The target is RNA polymerase subunit sigma-24 from Sorangium cellulosum.

Target sequence: MSDLNDEELRALLPGMRRFAASLTRDASAADDLVQSCLEKTLSRWQTKRPEGSLKAWLYAIMVRQFLDGRRRAGRVRRLLEAFGVRAEGEHPGEEAVLARSSLGAFDKLSVDHRAVLLLVTVEGFSYQEAAQALDVPIGTVMSRLSRAREAYRALTEAEPAPARIRRVK

Starting minibinder sequence: SKEVEKEFKKLLKIAISLASKVKDLKTAKDAKKKIRKIVDKMEKILEEEGDDKKLTDIFYPVYYVYVAVSLKLALYEADQ

All structures and substitution effects described here come from computer predictions, and none has been measured.

What does E43Q do in the binder's second helix? It underperforms the starting design in silico. E43 lies against the target's P14 and R18 and forms a salt bridge with the arginine. Glutamine is similar in size but neutral, and it keeps only the P14 contact, which suggests that the negative charge matters.

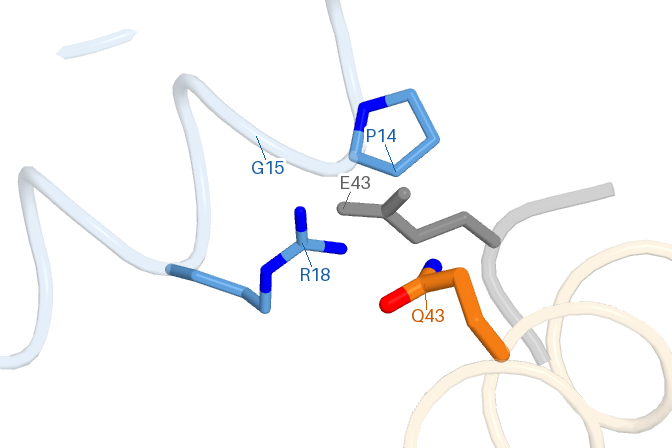
E43Q near the target's P14, G15 and R18, with the old side chain in gray, the new one in orange and target residues in blue. Only one of the repeated predictions is pictured each time, with dashes for its possible hydrogen bonds; a bond that most other predictions lack is treated as absent in the text.

How does Y63F fare in the third helix? Predicted binding is essentially unchanged, so tyrosine stays. Removing the hydroxyl costs a hydrogen bond to the target's E123 and contact with its S22, while the ring still rests on R18. The ring may be the more useful part.

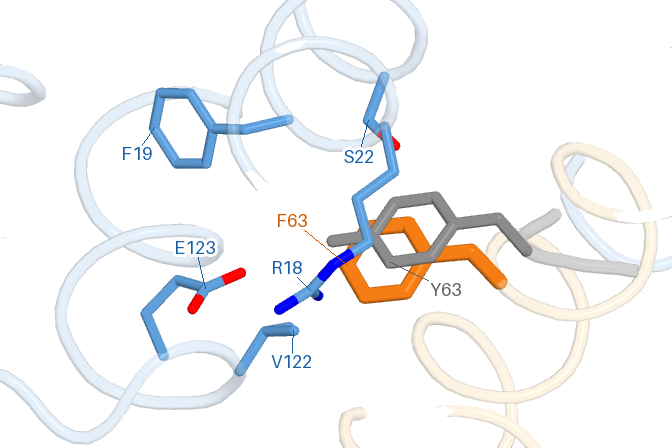
Y63F with the target's R18, F19, S22, V122 and E123.

What about E43K? This substitution is predicted to impair binding severely. The binder can no longer be placed on the target with confidence, so its contacts cannot be read. Repulsion between lysine and the target's R18 is a plausible cause, and would fit the milder penalty for neutral glutamine.

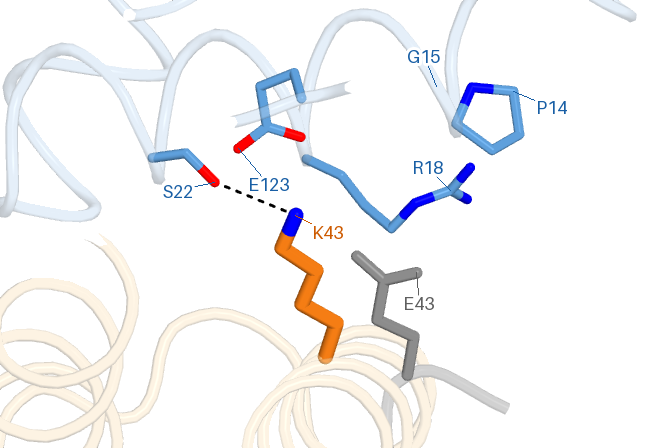
E43K with the target's P14, G15, R18, S22 and E123.

What happens with Y66V, in the third helix? The variant underperforms in silico. Y66 leans on the target's V122, whereas valine makes no lasting contact. Although hydrophobic, it is probably too short to reach.

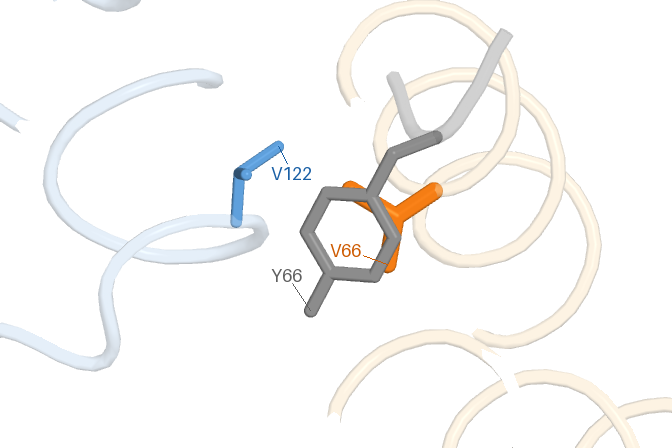
Y66V beside the target's V122.

How does D51Y affect the loop between the second and third helices? It is predicted to improve binding and becomes the best design so far. Aspartate forms a salt bridge with the target's R17, and tyrosine lies against that same residue instead. An aromatic ring offers arginine a broad surface and possibly a cation–π interaction, which may be worth more than an exposed charge pair.

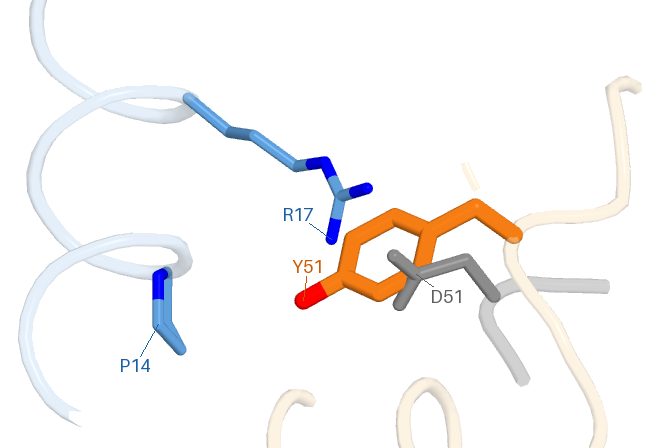
D51Y with the target's P14 and R17.

With Y51 in place, what comes of V22R/E47R/L75N? The trio underperforms by a wide margin in silico. Binder position 22, in a loop, has no stable target contact either way, and position 47, in the second helix, loses a faint touch on the target's P14. In the third helix, N75 keeps leucine's contacts with the target's Y152 and R153 but loses R149. The binder also moves, parting its S20 from the target's E95. Both the added positive charge and the loss of a hydrophobic side chain could contribute.

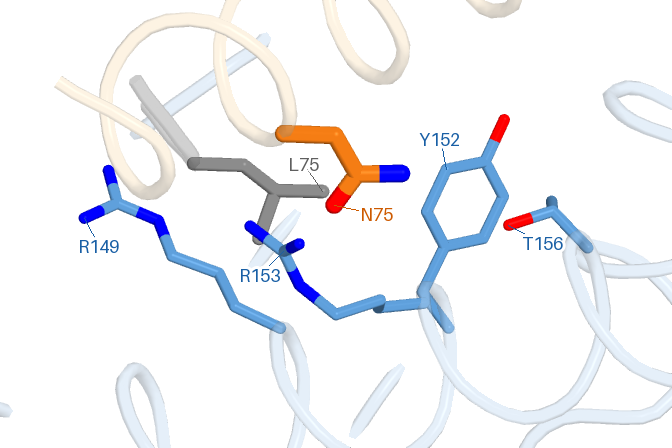
L75N with the target's R149, Y152, R153 and T156.

What is the effect of A74S, in the third helix? It outperforms the best design so far in silico and is carried forward with Y51. Alanine only grazes the target's T121 and R149, while serine's hydroxyl hydrogen-bonds to R149. That bond may explain the gain, though other contacts change too. The binder's L12 and K13 reach the target's E95, while its S20, K32 and S70 lose interactions with the target's E95, T121 and V122, respectively.

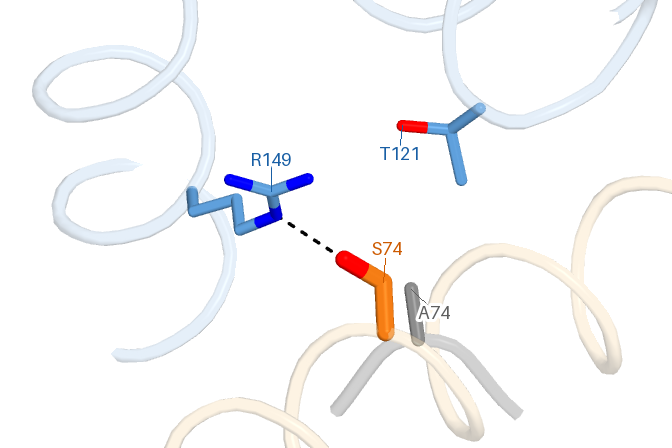
A74S with the target's T121 and R149.

Where does Y51S/Y66R/L71V lead? Together they are predicted to impair binding sharply. The binder's S51 hardly reaches the target's R17. Its R66 hydrogen-bonds to the backbone of the target's V122 but brings positive charge close to R18. In the third helix, L71 nestles among the target's F106, L117, T121 and Y152, and the shorter valine retains only Y152. Any of these could hurt, and this step cannot separate them.

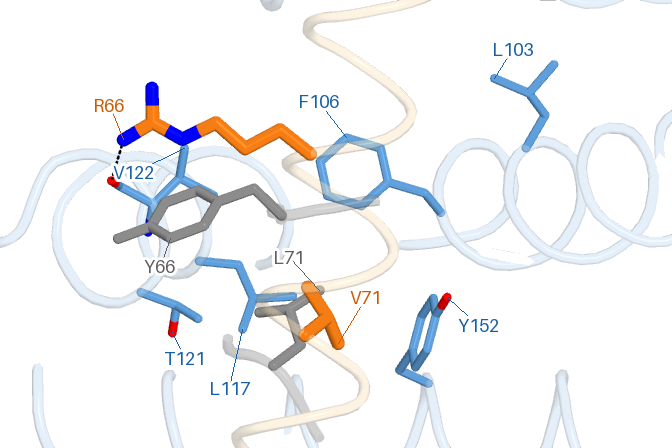
L71V and Y66R with the target's L103, F106, L117, T121, V122 and Y152.

And I16M/E43Q/Y60M? This combination also underperforms heavily in silico. In the first helix, M16 adds the target's L98 to isoleucine's contacts with E95 and A99. The binder's Q43 again gives up the target's R18, and M60, in the third helix, keeps the target's A21 but loses A27. E43Q is unfavorable alone in the starting design, so it probably contributes, but the methionines' share is unknown.

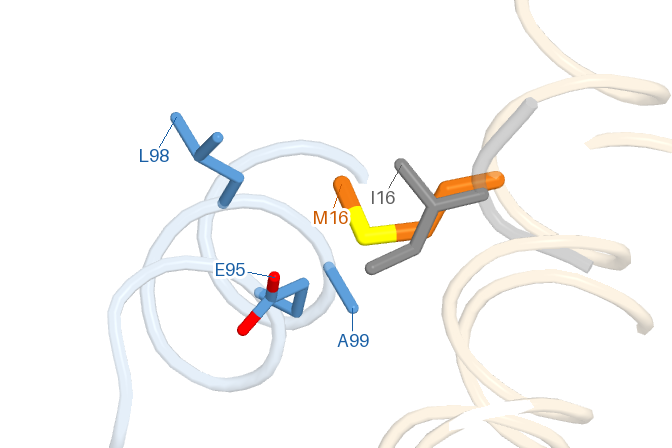
I16M with the target's E95, L98 and A99.

What does Y64I do in the third helix? Binding is predicted to be greatly impaired. Y64 hydrogen-bonds to the backbone of the target's A21 and touches A21, R25, R100 and L103. Isoleucine cannot make that bond and meets the target's L79 and L103 as the binder repositions, drawing its L12 and K13 away from the target's E95. In this sequence context, tyrosine seems to help hold the arrangement together.

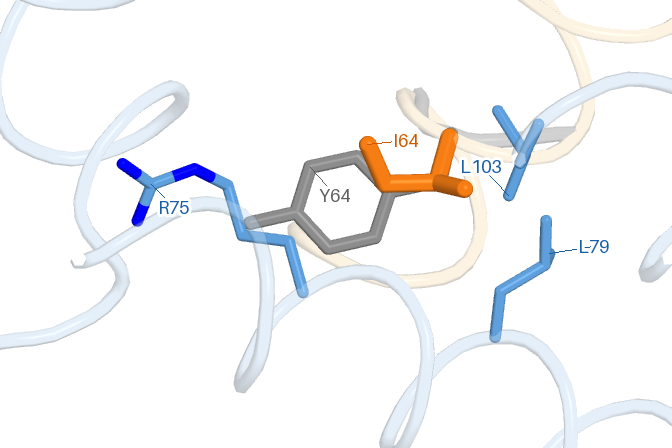
Y64I with the target's R75, L79 and L103, with the old binder overlaid on the new pose.

How about S20E, in the first helix? It underperforms in silico. Neither side chain has a persistent target contact, so direct interactions do not explain the result. Nearby, the binder's K13 and I16 lose the target's E95 and its L12 loses A96, hinting at an indirect effect.

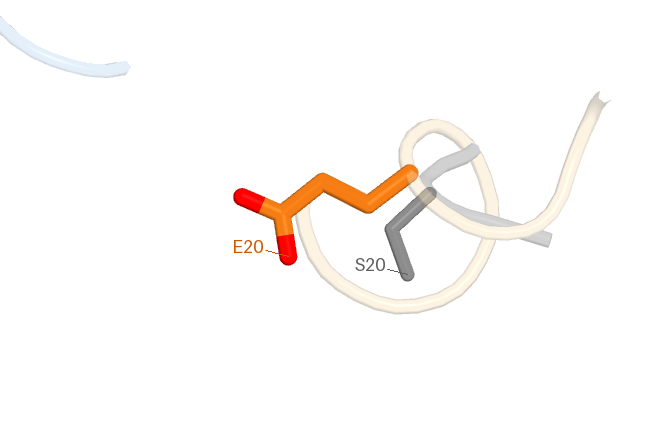
S20E, with no target residue close enough to be drawn.

What follows from D57N/F59I/S70N, all in the third helix? The variant performs about as well as the best design so far in silico and is not kept. N57 brushes the target's A27, I59 loses phenylalanine's contact with the target's R18, and N70 settles more firmly against the target's V122. The binder's Y60 gains a hydrogen bond to the target's D31, while its Y63 and Y64 lose theirs to E123 and A21. Gains and losses may cancel.

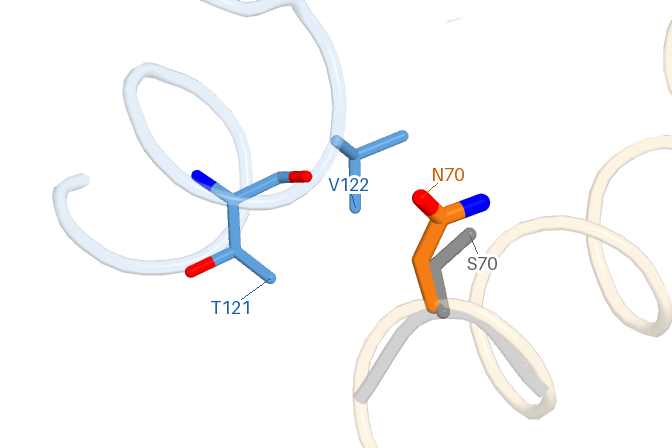
S70N with the target's T121 and V122.

How does V67S fare in the same helix? The predicted impairment of binding is large. Valine sits against the target's L103 and V122, and serine keeps only V122. The binder's Y64 also loses the target's R100. In this arrangement, a small polar side chain probably makes a poor match for its hydrophobic neighbors.

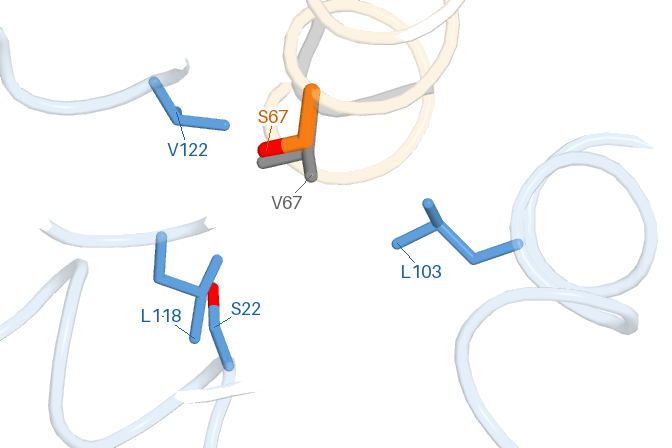
V67S with the target's S22, L103, L118 and V122.

What does I16Y bring to the first helix? It underperforms in silico. Tyrosine adds the target's P92 and A96 to the existing contacts with E95 and A99, but the binder's L12 and K13 lose their hold on that stretch. The bulky ring may gain its contacts at its neighbors' expense.

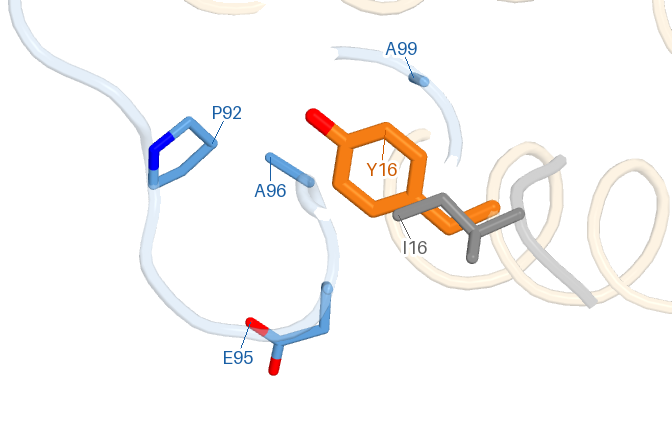
I16Y with the target's P92, E95, A96 and A99.

What happens with Y64I/V67S/K72Q, all in the third helix? The combination outperforms the best design so far in silico and is kept, even though Y64I and V67S are each strongly unfavorable alone. The binder adopts a different position, in which I64 meets the target's A21, V76 and F106. S67 still touches the target's V122 and now hydrogen-bonds to its S22, while Q72 only skims the target's S102 and Y152.

The binder's L12 and K13 leave the target's E95, but its I16 reaches the target's L80 and V85, and its I58 reaches F83. The new fit plausibly gives isoleucine a hydrophobic home and serine a polar partner. K72Q is never tested alone, so credit belongs to the three together.

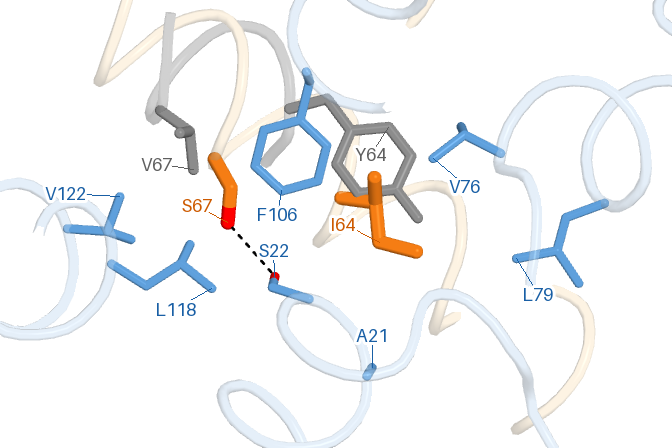
Y64I and V67S with the target's A21, S22, V76, L79, F106, L118 and V122.

The best design overall carries D51Y/Y64I/V67S/K72Q/A74S. It has a confidently modelled interface and far outperforms the starting design in silico.

Final sequence: SKEVEKEFKKLLKIAISLASKVKDLKTAKDAKKKIRKIVDKMEKILEEEGYDKKLTDIFYPVYIVYSAVSLQLSLYEADQ

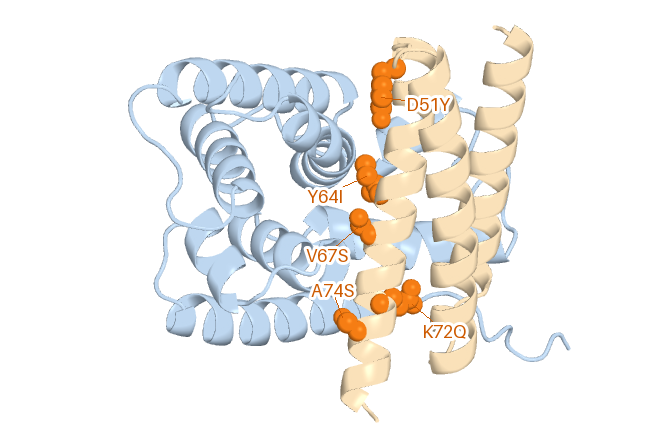
The final complex, with the target in pale blue, the binder in pale orange and side chains that differ from the start as orange spheres.

Against this target, the predictions favor an acidic residue at binder position 43, facing the target's R18, and tyrosine over aspartate at 51, beside the target's R17. They also favor serine over alanine at 74, although its hydrogen bond to the target's R149 is not evident in the final model.

The binder's third helix carries most of the interface. Tyrosine suits position 66, where it reaches the target's V122, and either tyrosine or phenylalanine serves at 63. The binder's L71 and L75 cover the target surface around F106, L117 and Y152 and look worth keeping, though they are only changed alongside other residues. In the final arrangement, the binder's hydrophobic L12, I16, I58 and P61 also cover the target's L79, L80, F83 and V85.

The predictions argue against glutamine and especially lysine at binder position 43, valine at 66, glutamate at 20 and tyrosine at 16. Positions 64 and 67 are best chosen together: the models favor either tyrosine with valine or, better still, isoleucine with serine accompanied by Q72, and they penalize making just one of those two swaps.